# Reviewing a minibinder for an Okeania tetratricopeptide repeat protein

The site on this tetratricopeptide repeat protein, from an unclassified Okeania, poses a problem of mixed chemistry. Its helices and loops present aromatic rings and small hydrophobic residues among polar and charged groups, so a binder must cover nonpolar surface while leaving the polar groups with partners.

The target sequence, possibly one domain of the protein: MRRFALYQESLQACDKVLEINPNAYWAWNVRGNVLNSLMRIEEALESYNKSLEIKPDYYYAWNGRCWAFNDLQKYQEALNSCDKAIEIAPNSVWPWNNRGVSLQGLKRYDEALDSFDKAIEIDPNNQKAINNRKELLDNFKQKL

The starting 64-residue minibinder: MDDEFFDDLSAADLERRLEAAAREYKRTRSPEDLVRIANLAIALGQKVAGDPADYMREGLRKVE

Predicted starting complex, target first:
């Protein structure tokens, strides 16, 4: 099965689940994640917002908004969404890693490093956080 | 399927859950099971810095 077809089938499956149960906030969040992976970011934001309409403290969807805004390079909006996810679930790896990306985009490099360090502290085996921290430090070396 | 919080699961645990969900999907063909596969693949990709579609394809293949 081809990659694009798998994402399209997953999107159709989300829509079928939501047709039966429109209040399935977790399915709205997965729909957002699939759309974001397809680079349909505005539609992803609509899905995350629907998830949060149903369950405002669903930190996965706040993290999804952060991820989507980072992809749009709207780093302040991303930071705001990540901080909300962290307020709800301070020991979750994903918002700390995405917060680091947001802060790096805002050129707040010391705070970005602190956020990646926090993500790695929570899960030392999270390869995405490790890679992001390394990329941040490599960019500092190039600027020297 | 209401709360799928995967923050404390290892990559191996996520892979095992993905394989189980793929097995159920092959049995049921339920849209809910495919959504579960996608959700687990996205979590795994975020943990190991990989593409969720690769993990969905591999999980579905392994249970054939």
């Amino acid at each position: 099965m081809r990659r694009f077809a798998l994402y399209q089938e997953s999107l159709q499956a989300c829509d079928k689940v939501l047709e039966i149960n429109p209040n399935a906030y977790w399915a709205w969040n997965v729909r957002g994640n699939v759309l974001n992976s397809l680079m349909r970011i505005e539609e992803a934001l609509e899905s995350y917002n629907k998830s949060l309409e149903i369950k405002p403290d669903y930190y996965y969807a706040w993290n999804g908004r952060c991820w989507a805004f980072n992809d749009l390079q709207k780093y302040q909006e991303a930071l705001n969404s990540c901080d909300k996810a962290i307020e709800i679930a301070p020991n979750s790896v994903w918002p700390w890693n995405n917060r680091g990306v947001s802060l790096q985009g805002l050129k707040r490099y010391d705070e970005a490093l602190d956020s990646f360090d926090k993500a790695i502290e929570i899960d030392p085996n999270n390869q995405k956080a490790i890679n992001n921290r390394k990329e941040l430090l490599d960019n500092f070396k190039q600027k020297l | 399927m209401d709360d799928e919080f995967f923050d404390d699961l290892s990559a191996a645990d996520l892979e095992r859950r993905l394989e189980a969900a793929a097995r159920e999907y092959k049995r049921t063909r339920s849209p809910e099971d495919l959504v579960r596969i996608a959700n687990l693949a996205i979590a795994l990709g975020q943990k190991v810095a990989g593409d969720p579609a690769d993990y969905m394809r591999e999980g579905l293949r392994k249970v054939e």

All structures and binding effects here are computed predictions, with no experimental measurement behind them. Each step modifies the baseline, the best design so far, and its replacements carry forward only where stated. Replaced residues always belong to the binder.

## 1. L34->R + A38->F + A49->S + D54->G

In helix 2, L34 rests against target E9 and A13, while A38 grazes target S10 and V30. Loop residue A49 contacts target Q127 and K128, and D54 in helix 3 forms a salt bridge with target R3.

The predicted outcome for engagement of the target is a large loss. No reliable bound arrangement emerges. Crowding along helix 2 or removal of the salt bridge could be responsible.

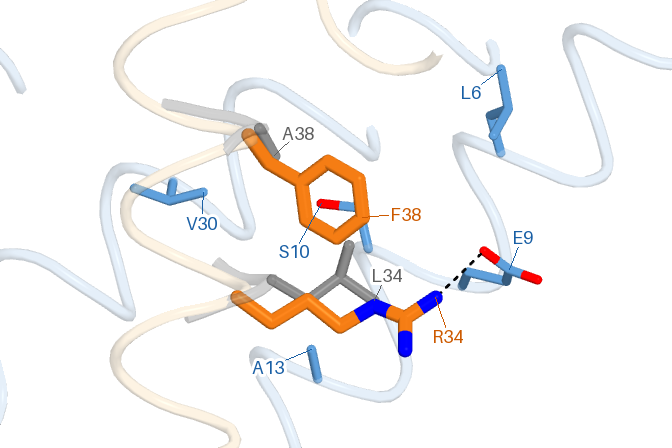
A38->F and L34->R near target L6, E9, S10, A13 and V30, with old side chains gray, new ones orange and target residues blue. Dashes in these pictures mark polar contacts in a single prediction; the discussion ignores those that don't recur across predictions.

## 2. A49->N

A49, in the loop between helices 2 and 3, lies against target Q127 and K128.

In silico, the variant's affinity is on par with the baseline. Asparagine meets the same residues, suggesting room for a modest polar group but no reward for it.

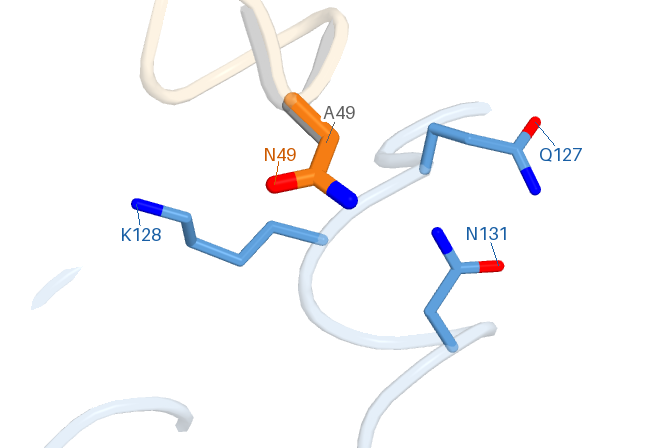
A49->N beside target Q127, K128 and N131.

## 3. F5->Y

F5, in the binder's N-terminal loop, leans on target Y59 and Y60.

Set against the baseline, this replacement roughly matches it in predicted binding. Tyrosine keeps the contact with target Y59 but not Y60, so the ring's exact placement seems unimportant.

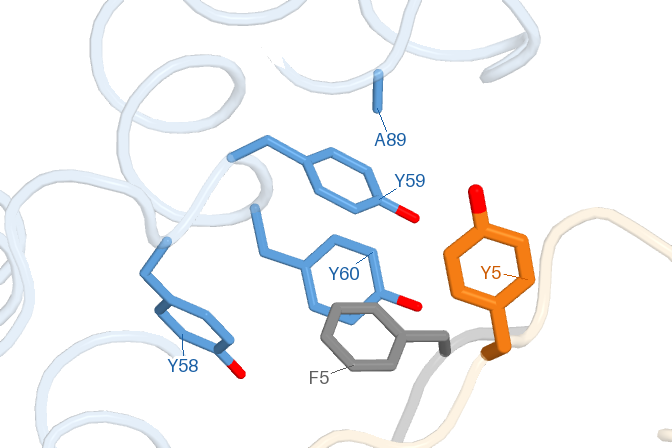
F5->Y beside target Y58, Y59 and Y60.

## 4. D2->Q

D2, in the same loop, has no consistent partner on the target.

Here D2->Q keeps modelled binding about steady. Glutamine reaches target W26, but this contact near the chain's end apparently adds little.

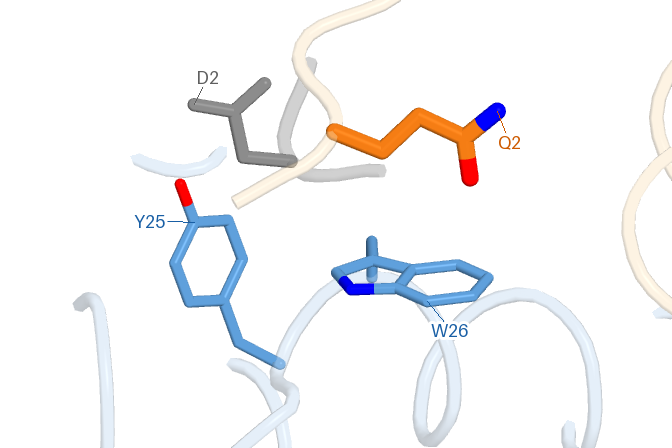
D2->Q near target Y25 and W26.

## 5. D2->N + D3->N + Q46->V + L60->E

D2 lacks a stable contact, while D3 hydrogen-bonds to target Y25. Q46 in helix 2 lies against target W94, and L60 in helix 3 brushes target L6.

As a result of these replacements, predicted affinity decreases sharply. The binder cannot be placed with confidence. Short, branched valine may cover the tryptophan poorly and weaken the helix, though its effect is not isolated.

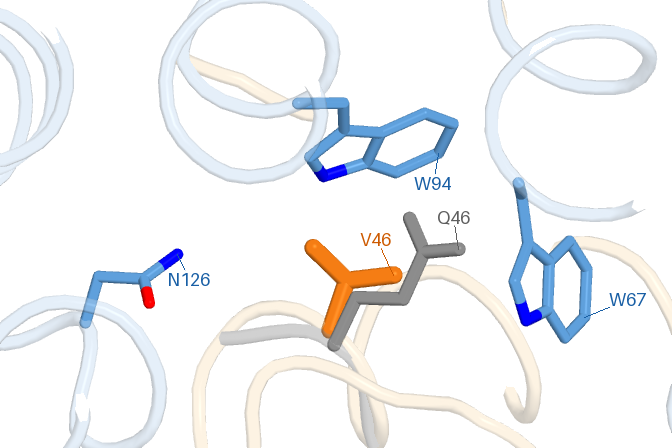
Q46->V with target W67, W94 and N126.

## 6. D2->Y + F5->Y + E32->M + V35->A

D2 has no steady partner, and F5 contacts target Y59 and Y60. In helix 2, E32 meets target V17, while V35 nestles among target A13, C14, W26 and V30.

The combined change hurts predicted binding. Binder Y2 and M32 reach target W26 as binder M1 loses it, and Y5 keeps the old contacts. A35 only skims the patch that valine filled, a plausible cause of the loss.

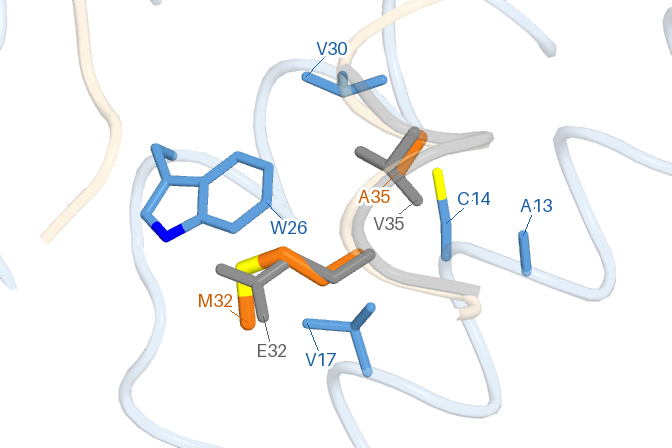
V35->A and E32->M with target A13, C14, V17, W26 and V30.

## 7. E4->D + V35->A

Loop residue E4 makes glancing contact with target Y60, and V35 occupies the hydrophobic patch around target C14 and V30.

The computed outcome for target engagement is a loss. Binder D4 gains contact with target Y58 and a backbone hydrogen bond to Y60, but A35 retains only target W26. Both alanine variants decline despite new contacts elsewhere, suggesting that valine's bulk matters.

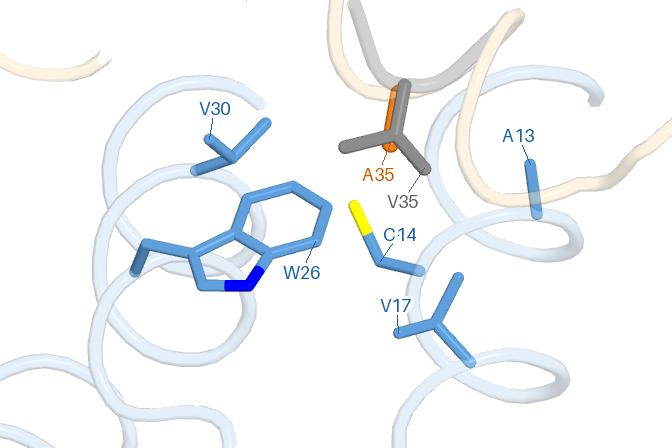
V35->A facing target A13, C14, W26 and V30.

## 8. D51->W

D51, in the loop before helix 3, sits against target R3, forms a salt bridge with it and hydrogen-bonds to target Y7.

In silico, affinity declines steeply relative to the baseline. No dependable complex is found. Tryptophan removes the carboxylate and adds a large ring, probably a mismatch in both chemistry and size.

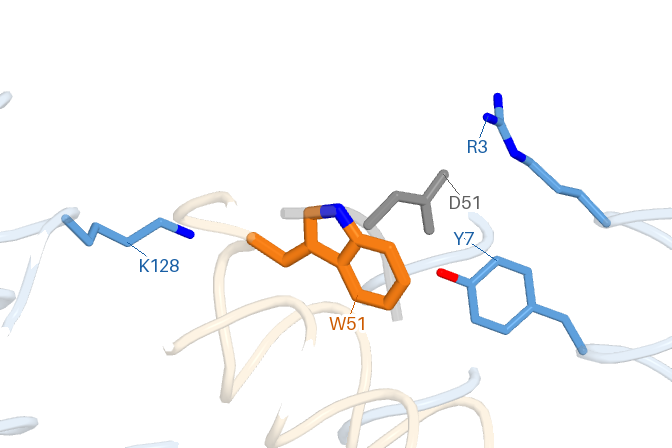
D51->W laid onto the earlier design's pose, near target R3, Y7 and K128.

## 9. M1->T + A49->K

The binder's terminal M1 touches target W26, and A49 contacts target Q127 and K128.

This pair underperforms the baseline in predicted binding. Neither new residue holds a steady contact, although the backbone of binder G45 gains a hydrogen bond to target K128. That lysine may repel the new one, or losing methionine's packing may be the cost.

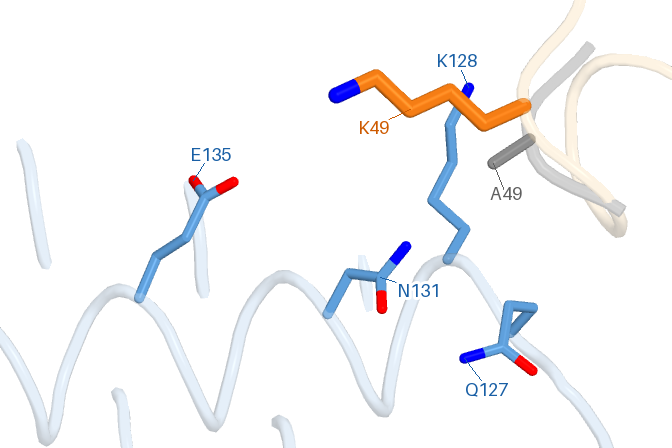
A49->K near target Q127, K128, N131 and E135.

## 10. N39->W + A41->G

Both positions lie in helix 2, where N39 touches target V30 and A41 has no regular target contact.

Here the pair raises predicted binding, and both replacements enter the baseline. W39 spans target V30 and Y60, G41 stays out of contact, and binder R57 gains a hydrogen bond to the backbone of target M1. The indole plausibly buries more nonpolar surface, though its contribution cannot be separated from glycine's.

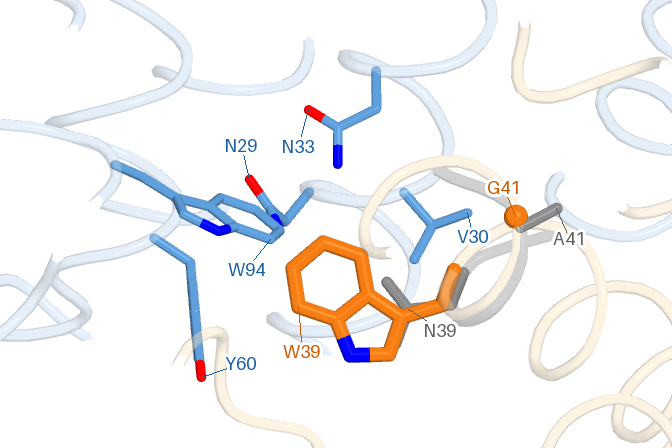
N39->W and A41->G with target V30, N33, Y60 and W94.

## 11. M1->Q + D7->V + Q46->W + A53->Y

Binder M1 touches target W26, and loop residue D7 hydrogen-bonds to target S92, W94 and the V93 backbone. Q46 also meets target W94. In helix 3, A53 fits against target R3 and Y7, with a backbone hydrogen bond to the latter.

As a result of this set, expected affinity decreases greatly. The bound geometry is uncertain. Valine cannot reproduce aspartate's side-chain hydrogen bonds, and the new rings may be too large.

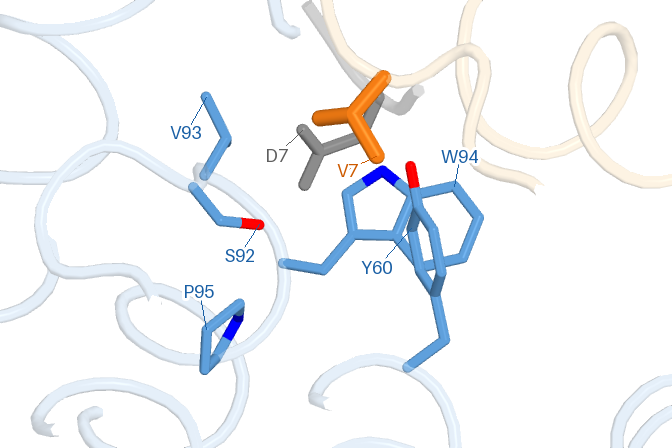
D7->V laid onto the earlier design's pose, near target Y60, S92, V93 and W94.

## 12. F5->M + F6->A

In this baseline, both loop phenylalanines hydrogen-bond to target Y60 through their backbones.

The change is about neutral for predicted binding. M5 only grazes target Y60, while A6 keeps its backbone bond. Elsewhere, binder Q46 gains a backbone bond to target N126, and binder R57 loses its bond to target M1. Both rings appear dispensable, as suits a main-chain interaction.

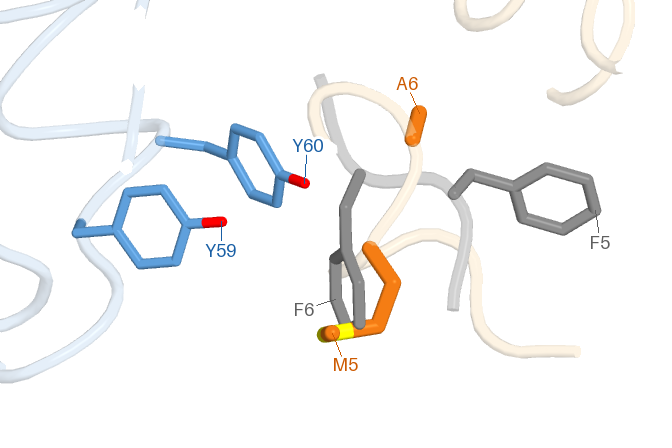
F5->M and F6->A beside target Y59 and Y60.

## 13. D3->E + F5->K + P31->V + A53->K

D3 lightly touches target Y58 and Y60, and the F5 backbone bonds to target Y60. P31 in helix 2 rests on target A13 and K16, and A53 adjoins target R3 and Y7.

The modelled outcome for engagement is a large loss. No trustworthy binding mode results. Lysine at 53 would put a long, positive side chain beside the target's arginine, one possible cause among these changes.

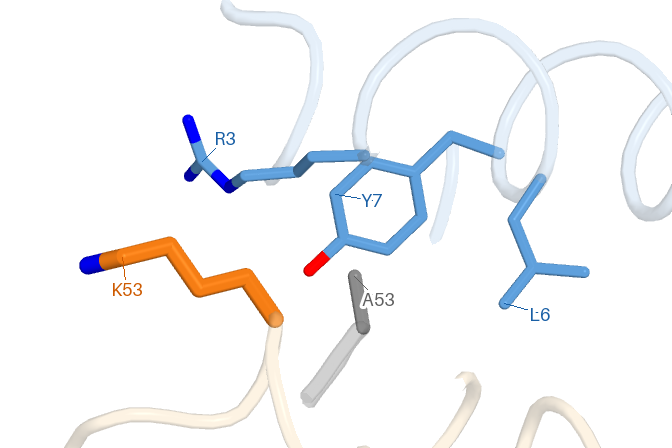
A53->K laid onto the earlier design's pose, near target R3, L6 and Y7.

## 14. P31->V + K47->E + R57->K + L60->R

P31 contacts target A13 and K16. K47 in helix 2 forms a salt bridge with target D123 and a backbone-to-backbone hydrogen bond with target Q127. In helix 3, R57 bonds to the target's M1 backbone and L60 skims target L6.

In silico, affinity falls far below the baseline. The binder has no convincing placement. Charge reversal at 47 probably turns attraction into repulsion, although P31->V, shared with step 13, could also contribute.

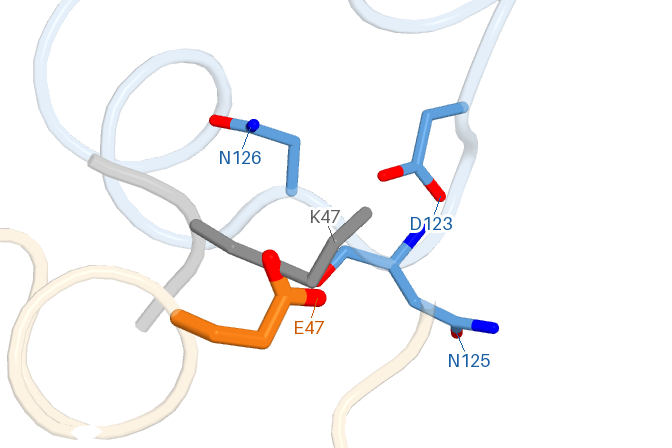
K47->E laid onto the earlier design's pose, near target D123, N125 and N126.

## 15. A53->P

A53 sits early in helix 3 against target R3 and Y7, its backbone hydrogen-bonded to that tyrosine.

This replacement greatly underperforms the baseline in predicted binding. Proline touches the same residues, but target Y7 loses the backbone bond, its hydrogen bond with binder D51 and its contact with binder P52. Proline's rigid ring and missing amide hydrogen likely disrupt this network.

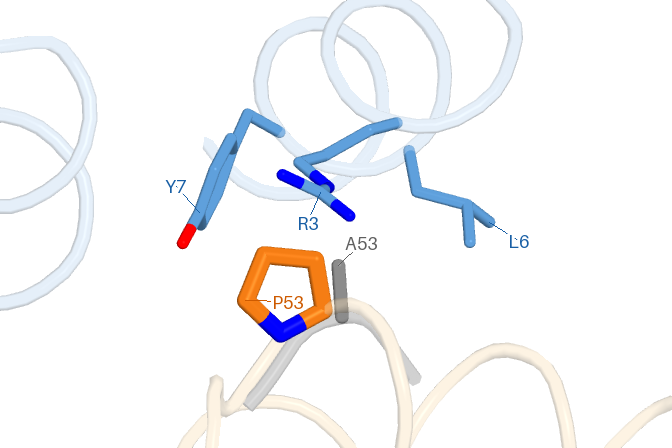
A53->P beside target R3, L6 and Y7.

## 16. D51->E

Loop residue D51 contacts target R3, pairs with its charge and hydrogen-bonds to target Y7.

Here D51->E raises computed binding and joins the baseline. Glutamate keeps the hydrogen bond and lies against both target residues, though the salt bridge disappears. Binder Q46 gains a backbone bond to target N126, while binder D7 loses packing against target W94. The extra methylene may improve the fit while preserving a hydrogen-bond acceptor, which tryptophan's side chain lacks.

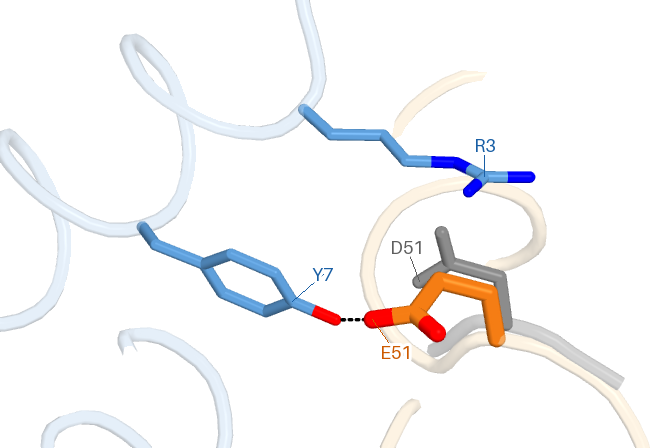
D51->E with target R3 and Y7.

## 17. D2->P + F6->L + R36->Y + I42->Y

D2 now hydrogen-bonds to target W26 and, through its backbone, to target Y25. The F6 backbone bonds to target Y60. In helix 2, R36 has no lasting contact and I42 touches target N33.

As a result of these replacements, predicted affinity increases, and all four carry forward. Y42 lies against target N33, V34 and W67 and hydrogen-bonds to target S37 and the N33 backbone. Binder L6 keeps its backbone bond, while P2 and Y36 have no steady partners. Tyrosine's ring and hydroxyl seem well matched to the mixed surface facing position 42, but no variant tests it alone.

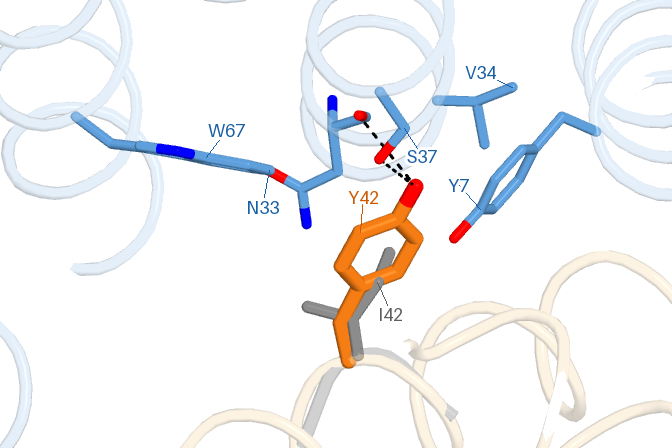
I42->Y among target N33, V34, S37 and W67.

## 18. P52->A

P52, at the start of helix 3, has only marginal contact with target Y7.

The change is essentially neutral for modelled binding and is not kept. Alanine's contact is equally faint, suggesting that proline is not required here.

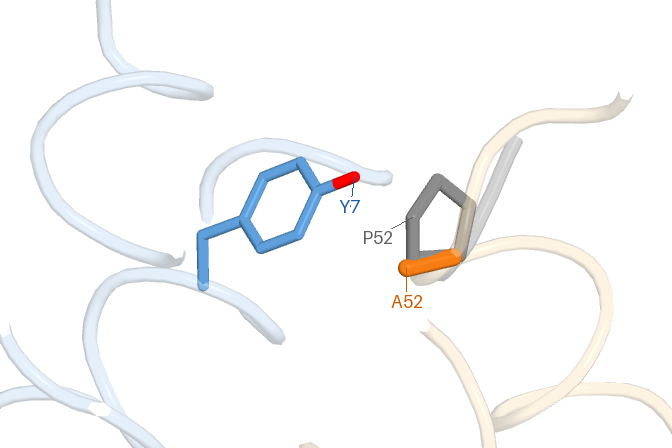
P52->A near target Y7.

## The resulting design

The best design comes from step 17 and is predicted to bind far better than the start. It carries D2->P + F6->L + R36->Y + N39->W + A41->G + I42->Y + D51->E, and its interface is modelled with confidence.

Its sequence: MPDEFLDDLSAADLERRLEAAAREYKRTRSPEDLVYIAWLGYALGQKVAGEPADYMREGLRKVE

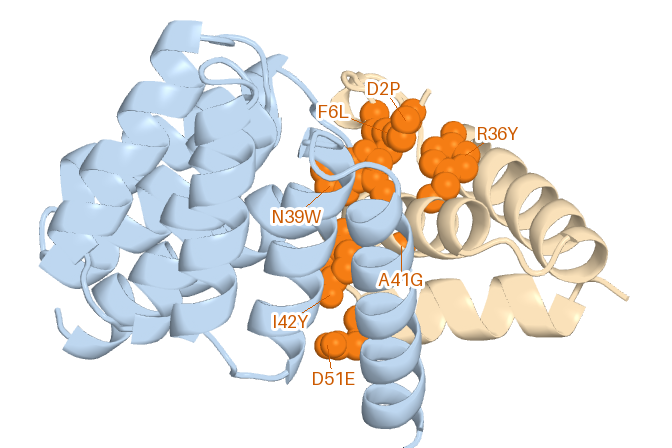
The whole final complex, with the target pale blue, the binder pale orange and side chains that differ from the start as orange spheres.

## What this target wants

Along binder helix 2, the predictions favor well-filled hydrophobic and aromatic contacts. V35 covers target A13, C14 and V30, and W39 spans target V30, Y60 and W94. Y42 offers a ring to target W67 and a hydroxyl to target S37. The evidence for each comes from combined replacements.

The clearest preferences surround target R3 and Y7. At binder position 51, glutamate is favored over aspartate and tryptophan is strongly disfavored. Position 53 appears to need a small residue with a free backbone amide, so proline should be avoided.

With less certainty, the predictions favor keeping binder D7 by target S92, Q46 against target W94, and the salt bridges from binder K47 and D54 to target D123 and R3, respectively. Binder positions 2, 5, 6 and 52 allow some variation. Shrinking V35, reversing the charge at 47, and placing lysine at 49 or 53 beside positive target residues all accompany weaker predicted binding and are best avoided.